The target is a DUF3037 domain-containing protein from Bacteroidota, and the sequence used here may be just one domain of it. The binder is a 123-residue nanobody (VHH), numbered sequentially along its chain rather than by an antibody scheme.

Target sequence: MQEKNLYEYAIIRLLPNVEREEFLNVGLILFCKHKKFIKVAFEVDENRLKAFATIDVDFIKRNLLAFQQIANADKDAGLVATFDLPSRFRWLTAMRSSMIQTSRPHPGMCADLEKTFDRIYAQLVSQMEE

Starting nanobody: QVKLEESGGGSVQAGGSLRLSCAASGHTIIDYAVGWFRQVPGKEREGVARILGYVNVTWYADSVRDRFTISQDNAKNTVYLQMNSLKLEDTAIYYCTLRNVFGSDGGPDYRVWGQGTQVTVSS

Computed backbone of the complex, before any changes:
Amino acid sequence: MQEKNLYEYAIIRLLPNVEREEFLNVGLILFCKHKKFIKVAFEVDENRLKAFATIDVDFIKRNLLAFQQIANADKDAGLVATFDLPSRFRWLTAMRSSMIQTSRPHPGMCADLEKTFDRIYAQLVSQMEE
Amino acid sequence: QVKLEESGGGSVQAGGSLRLSCAASGHTIIDYAVGWFRQVPGKEREGVARILGYVNVTWYADSVRDRFTISQDNAKNTVYLQMNSLKLEDTAIYYCTLRNVFGSDGGPDYRVWGQGTQVTVSS
């Protein structure tokens, strides 16, 4: 009998100007409490980004890395990185006034968290290969 | 200057395995999307697999899912495609490609292709 895991995912969003409420989907965070699983991945199409807003690409990369480091409890990533796993997920998905935000979390059930992550990432985040 | 060198192609019977290698010089592959396309003469080139080493995410075409595995060795600056349970329809020229993902050298339209390596599957 195949074990099923309750997970939650959220789409990571880039808002170059938060007041305009315009965003690009740039990544995925997925969390499962039972398996102590959290994973963050991201990519940004620089052509879409530059057509969308004038911003510093290196600054955006650093903010996405910081988001991932907090999720992964990197010891150098500040206070929130010291929180337990569910608290890190809830904090990261509750941010609403920064340039990096997320969608609301969406629950699901799966047998394989890594394969599920890659599937959702491909569907919702990946830019198509030519 | 960036160069991609493919190896590992050849002939194999259906059901067999091959491992393709793509060694990069001039760039650190972890900063790029690296992957494989294949082309049968007279048909359009199609994506096979891609790895984003920076965030450890892989993608596979449905036709190869669960048979092929893409992986990366950062110390050797090399990407591998392990091809198992090969079928006649996997016969093609396989091209390694590297594309700018995010803040990498070469700008937003940057892409490099290897010369291709032939894979032939026979019954």

The site on the target spans a strand from Lys39 to Phe42, the acidic stretch from Glu43 to Glu46, helical surfaces around Lys61 and Tyr121, and a tail ending in Glu129 and Glu130. The nanobody meets it with its CDR2 and CDR3 loops and some framework. All structures and binding outcomes here are computed predictions, and none comes from a measurement. Each round mutates the best design so far and is compared with it.

Round 1. What does P108A, in CDR3, do to the starting design?

Result: It is predicted to be harmful, and the starting design stays. The binder's Pro108 rests against the target's Glu46 and Asn47, whereas the alanine variant cannot be placed reliably. A smaller side chain and a looser backbone may both contribute.

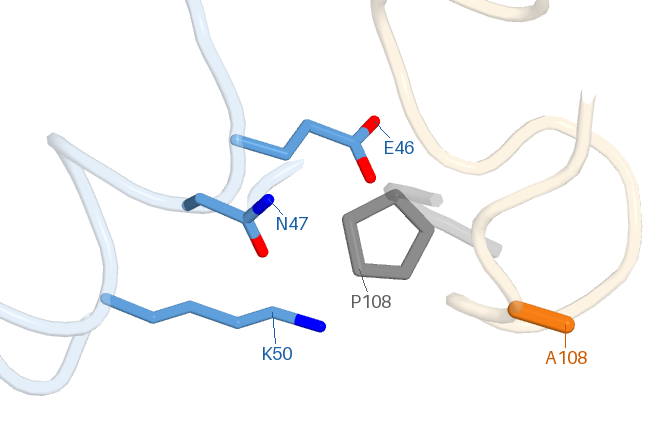
P108A on the earlier pose beside the target's Glu46 and Asn47, with the old side chain gray, the new one orange and target residues blue. In every panel, a dashed line is a polar contact in that particular model; the text counts only contacts that most of the models share.

Round 2. How does V55N in CDR2 fare together with F102L in CDR3?

Result: Predicted affinity is much lower, so neither is kept. The binder's Val55 lies on the target's Ala41 and Phe42, and its Phe102 on the target's Val44, Val57, Ile60 and Lys61. The variant has no dependable pose. Polar asparagine may suit its nonpolar patch poorly, but the mutations cannot be judged separately.

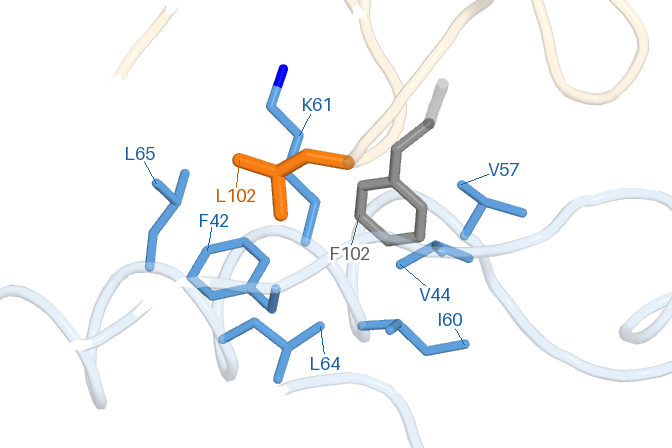
F102L near the target's Val44, Val57, Ile60 and Lys61.

Round 3. What follows from making L52M, Y54I and N56L together in CDR2?

Result: The set is predicted to be very harmful and is dropped. The binder's Leu52 touches the target's Glu43, its Tyr54 meets the target's Phe42 and Leu65, and its Asn56 makes a backbone hydrogen bond to the target's Lys39. The variant's placement is uncertain. Reshaping so much of the loop may spoil its fit along the strand.

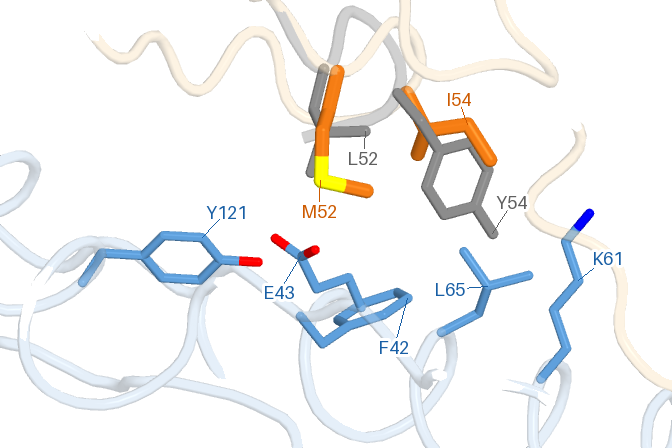
Y54I and L52M on the earlier pose, with the target's Phe42, Glu43 and Leu65.

Round 4. What about L52T alone?

Result: Predicted affinity falls sharply, and the binder keeps Leu52. Leucine lies against the target's Glu43, while threonine leaves no trustworthy pose. Threonine is shorter, more polar and branched next to the backbone, so it probably cannot fill the same space.

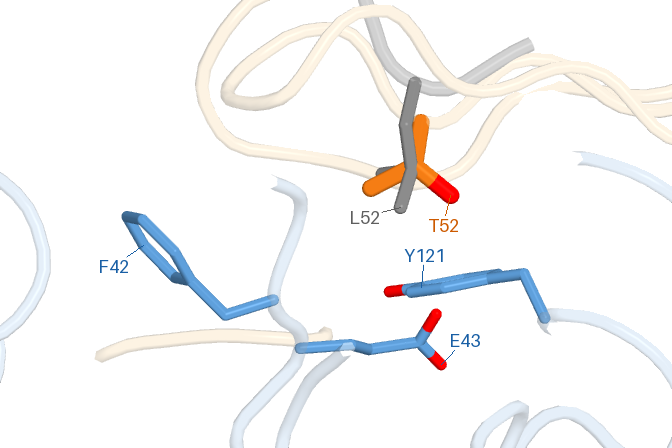
L52T near the target's Phe42, Glu43 and Tyr121.

Round 5. How does the design respond to G53V in CDR2?

Result: The mutation is predicted to be very helpful, and it gives the new best design so far. Neither glycine nor valine touches the target steadily here, but other contacts shift. The binder's Val55 replaces its Asn56 in making a backbone hydrogen bond to the target's Lys39. The binder's Val57 now reaches the target's Asp118 and its Phe37 the target's Met128, while its Pro108 leaves the target's Glu46 and Asn47. Valine restricts the backbone far more than glycine, so it may act indirectly by setting the shape of CDR2.

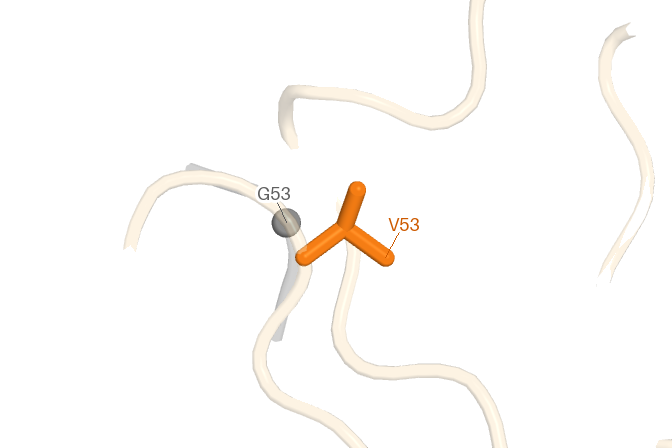
G53V, with no target residue close enough to be drawn.

Round 6. With Val53 in place, what do Y54F and F102L do?

Result: Predicted affinity is far lower, and both are set aside. The binder's Tyr54 now hydrogen-bonds to the backbone of the target's Phe42, and its Phe102 sits against the target's Phe42 and Leu65. The variant finds no clear pose. Losing the tyrosine hydroxyl is a plausible cause, though it is not tested alone.

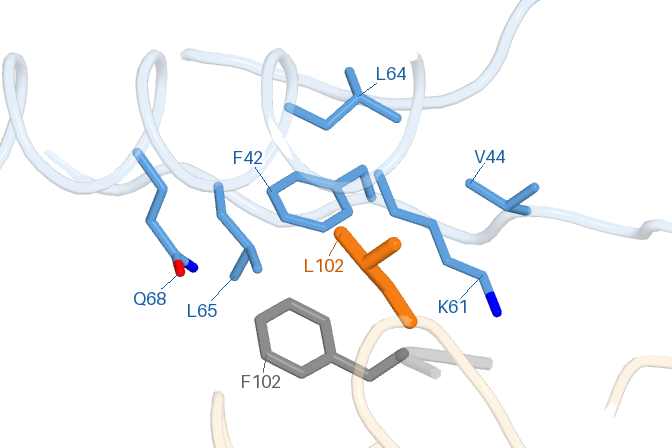
F102L near the target's Phe42, Lys61 and Leu65.

Round 7. How does L52I compare with the best design so far?

Result: It is predicted to be strongly harmful and is not kept. The binder's Leu52 fits against the target's Glu43 and Tyr121, but its isomer gives no reliable pose. Isoleucine is similarly hydrophobic, so shape probably matters: like threonine, it branches next to the backbone.

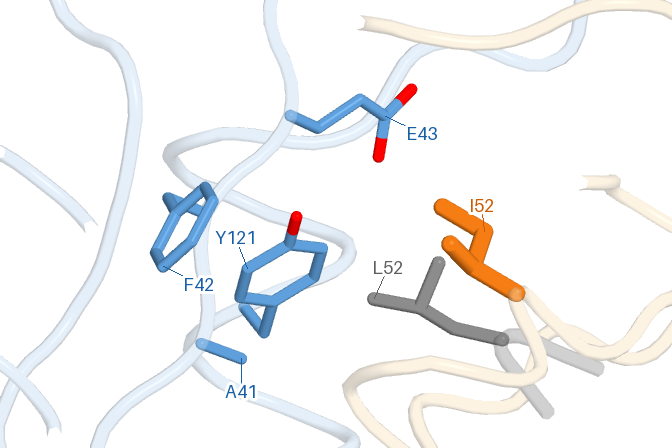
L52I near the target's Glu43 and Tyr121.

Round 8. What happens with G35F, in CDR1?

Result: Predicted affinity drops steeply, so the binder's Gly35 remains. It has no steady target contact, and lost contacts therefore do not explain why the variant cannot be placed with confidence. A bulky ring may crowd neighboring binder residues.

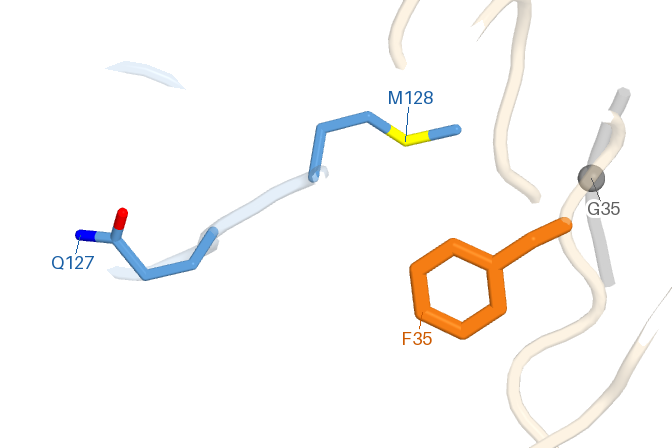
G35F near the target's Gln127 and Met128.

Round 9. What is the effect of R111Y in CDR3?

Result: The swap is predicted to be very harmful and is discarded. The binder's Arg111 lies against the target's Glu130, whereas the tyrosine variant has an uncertain pose. A flexible, positive side chain probably suits this acidic tail better than a neutral ring.

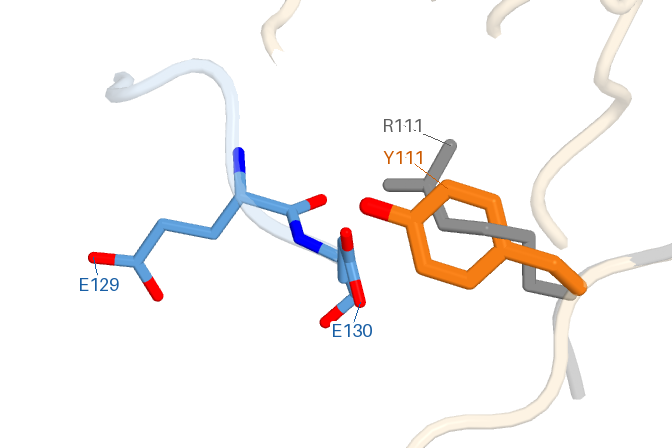
R111Y on the earlier pose, beside the target's Glu129 and Glu130.

Round 10. How does Y54F fare with R99P and V101S in CDR3?

Result: Predicted affinity is much lower, and none carries forward. The binder's Tyr54 bonds to the backbone of the target's Phe42, and its Arg99 forms salt bridges with the target's Glu43 and Asp45. Its Val101 touches the target's Glu43 and pairs backbone to backbone with the target's Val44. No convincing pose survives, and the missing hydroxyl, charge or nonpolar bulk could each be responsible.

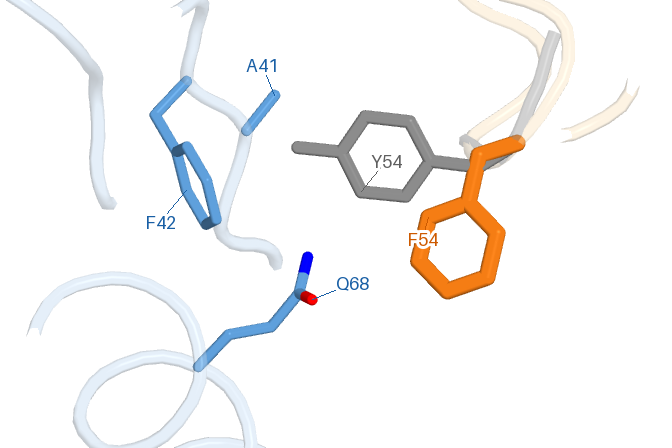
Y54F on the earlier pose, with the target's Ala41, Phe42 and Gln68.

Round 11. What comes of pairing N56R in CDR2 with D109T in CDR3?

Result: Together they are predicted to be highly harmful, and both are dropped. The binder's Asn56 only grazes the target's Asp118, and its Asp109 sits against the like-charged Glu46 of the target. Both changes look reasonable on charge alone, yet the variant has no dependable pose. The contacts do not explain this.

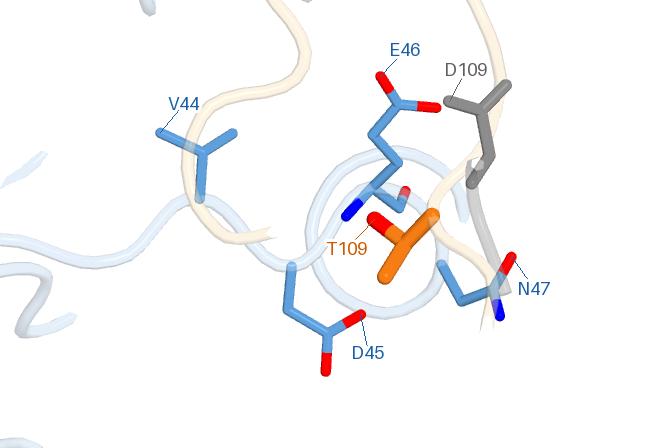
D109T on the earlier pose, near the target's Asp45, Glu46 and Asn47.

Round 12. What does D109N do by itself?

Result: Predicted affinity is higher, making this the best design so far. The binder's Asn109 hydrogen-bonds to the target's Asn47, and its Pro108 regains contact with the target's Glu46. Asparagine keeps roughly the shape of aspartate without the charge, which probably eases repulsion from Glu46 in this arrangement of the loop.

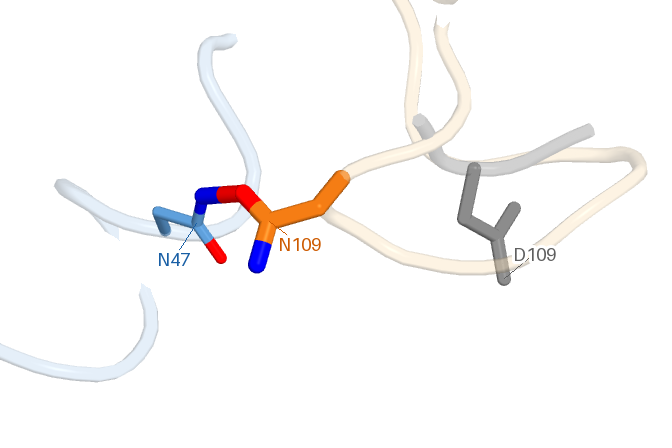
D109N beside the target's Asn47, with the old binder laid onto the new pose.

Round 13. How do Y54L, G103M and N109S perform together?

Result: They are predicted to be very harmful, so the best design so far is unchanged. The binder's Tyr54 bonds to the backbone of the target's Phe42, its Asn109 bonds to the target's Asn47, and its Gly103 brushes the target's Val44, Glu46 and Val57. The variant's position is unresolved. Leucine lacks a hydroxyl, methionine may be too long and serine too short, but none is isolated.

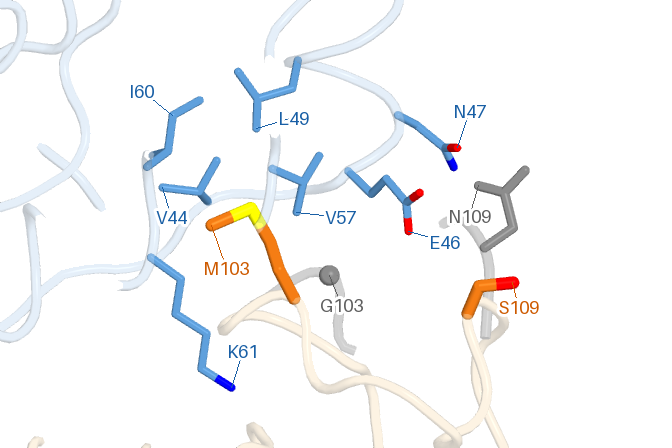
G103M and N109S near the target's Val44, Glu46, Asn47 and Val57.

Round 14. What happens when CDR3 receives R99K, F102L and G103P?

Result: The combination is predicted to be helpful, and all three carry forward. The binder's Pro103 nestles against the target's Val44, Glu46, Val57 and Lys61, with a backbone hydrogen bond to Lys61, where glycine made only glancing contact. The binder's Leu102 keeps the target's Phe42 and Lys61 but gives up Val44 and Leu64.

The binder's Arg99 had been paired with the target's Glu129, whereas Lys99 has no steady partner. Its Pro108 and Asn109 also lose their hold on the target's Glu46 and Asn47. Proline may stiffen the loop and fill space beside the smaller leucine, though the credit belongs to the set. F102L evidently need not be harmful in every combination.

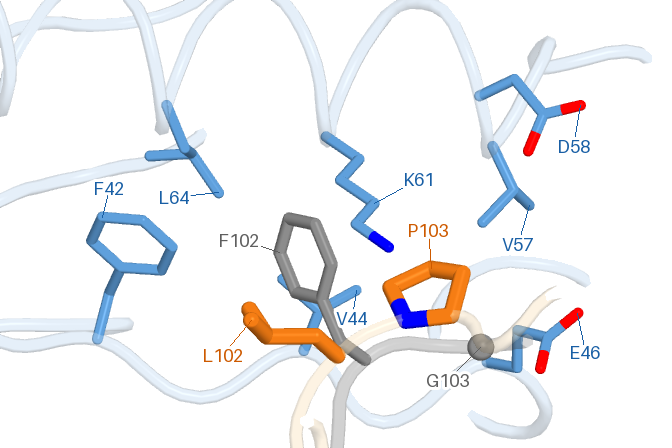
F102L and G103P among the target's Phe42, Val44, Glu46, Val57 and Lys61.

Round 15. What do G107S and N109D do in this version of CDR3?

Result: Predicted affinity rises, and the pair joins the best design so far. The binder's position 107 has no steady target contact before or after. Its Asn109 only skims the target's Glu46 and Asn47, and the restored aspartate makes no steady contact, so its charge may now matter less.

Elsewhere, the binder's Tyr110 gains packing and a hydrogen bond with the target's Asp45, and its Trp59 reaches the target's Ala122. Its Pro103 loses packing against the target's Lys61. The benefit probably comes from the loop settling differently.

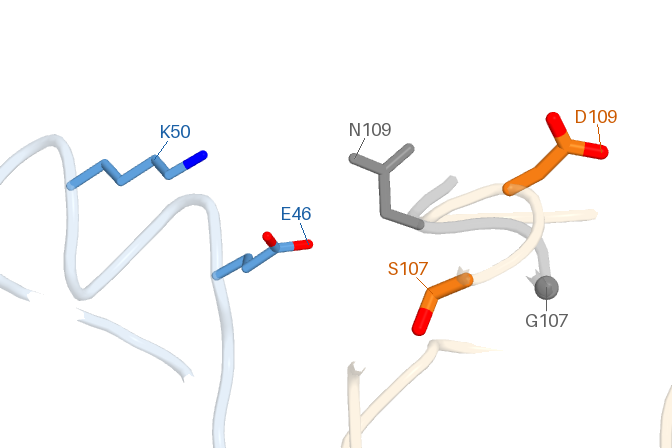
N109D and G107S with the target's Glu46 and Lys50.

Round 16. How does N100V, in CDR3, fare?

Result: It is predicted to be very harmful and is left out. The binder's Asn100 hardly meets the target's Val44, yet valine leaves no reliable pose. Target contacts offer little explanation, but asparagine may support a loop shape that valine disfavors.

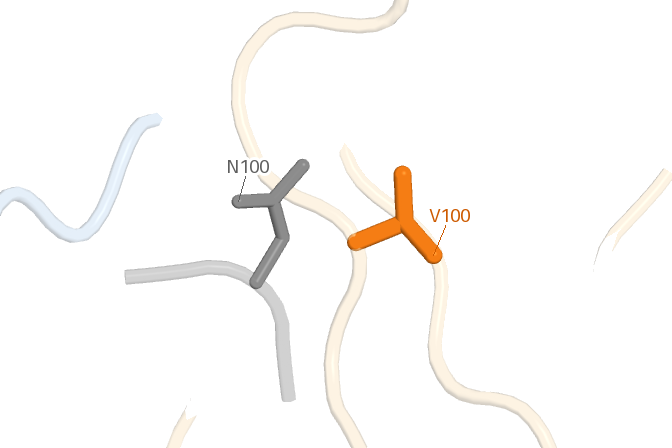
N100V on the earlier pose, with no target residue close enough to be drawn.

Round 17. What follows from R50N in CDR2 with Y110S and R111E in CDR3?

Result: Predicted affinity is far lower, and the set is dropped. Beforehand, the binder's Arg50 forms a salt bridge with the target's Glu43 and touches its Met128. The binder's Tyr110 holds the target's Asp45 and Asn47, and its Arg111 bonds to the backbone of the target's Glu129.

The variant moves to a different pose. Its Asn50 meets the target's Leu79, Thr82 and Phe83, its Ser110 has no steady contact, and its Glu111 grazes the target's Gly78. Losing positive charge and adding negative charge probably makes the original acidic site less welcoming.

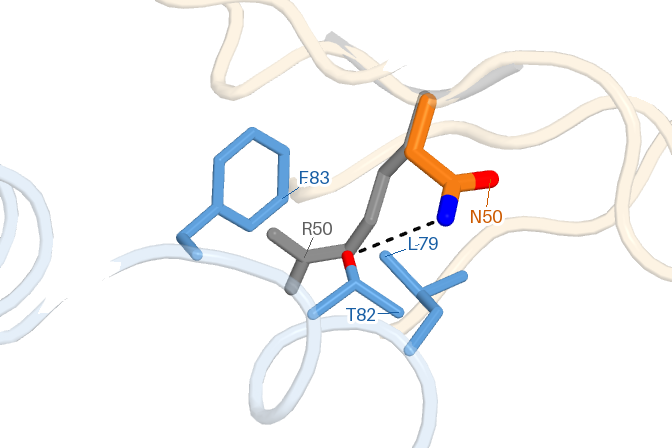
R50N near the target's Leu79, Thr82 and Phe83, with the old binder laid onto the new pose.

Round 18. What is the effect of Y54F, N56F and L102I together?

Result: They are predicted to be strongly harmful, and none is kept. The binder's Tyr54 touches the target's Phe42 and bonds to its backbone, while the binder's Asn56 brushes the target's Lys39 and Asp118. The binder's Leu102 lies on the target's Phe42 and makes a backbone hydrogen bond to the target's Lys61. The variant has no clear placement. Hydroxyl loss is again a suspect, alongside added bulk and altered branching.

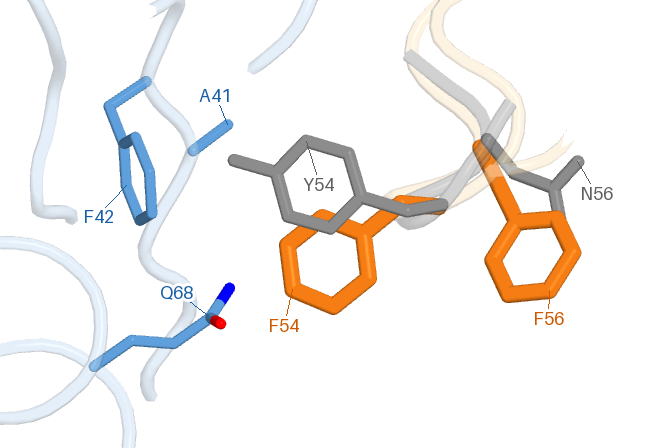
Y54F and N56F on the earlier pose, with the target's Ala41, Phe42 and Gln68.

The best design overall comes from round 15. It carries G53V, R99K, F102L, G103P and G107S, with position 109 back at aspartate. Its modelled interface is confident, and its predicted affinity is much higher than that of the starting nanobody.

Final nanobody: QVKLEESGGGSVQAGGSLRLSCAASGHTIIDYAVGWFRQVPGKEREGVARILVYVNVTWYADSVRDRFTISQDNAKNTVYLQMNSLKLEDTAIYYCTLKNVLPSDGSPDYRVWGQGTQVTVSS

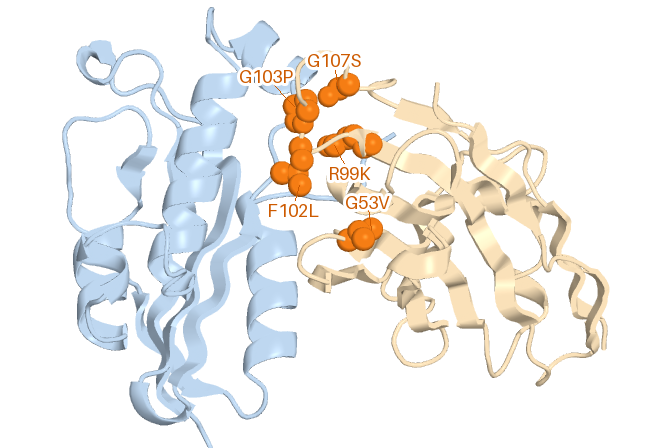
The whole final complex, with the target pale blue, the binder pale orange and side chains that differ from the start as orange spheres.

For this target, the predictions favor a closely fitted CDR2. The binder's Leu52 supplies the shape that suits the target's Glu43 and Tyr121, and its Tyr54 and Val55 bond to the target's strand at Phe42 and Lys39. The binder's Val57, Thr58 and Trp59 cover the target's helix from Phe117 to Ala122, with valine and tryptophan packing and threonine hydrogen-bonding. Its Val53 appears to help without steadily touching the target.

In CDR3, the predictions favor compact nonpolar residues, Val101, Leu102 and Pro103, against the target's Phe42, Glu43, Val44 and Lys61. The acidic surroundings suit positive charges and hydrogen-bond donors. In the final model, the binder's Arg50 pairs with the target's Glu43, its Lys99 and Tyr110 engage the target's Asp45, and its Arg111 bonds to the backbone of the target's Glu129. The framework's Phe37 and Trp113 add aromatic packing against the target's tail.

The predictions disfavor threonine or isoleucine at binder position 52, phenylalanine at 35, valine at 100 and tyrosine at 111. Every variant lacking Tyr54 also has much lower predicted affinity, although each carries other mutations. The preference at binder position 109 appears to depend on the rest of the loop, so it needs rechecking whenever CDR3 changes.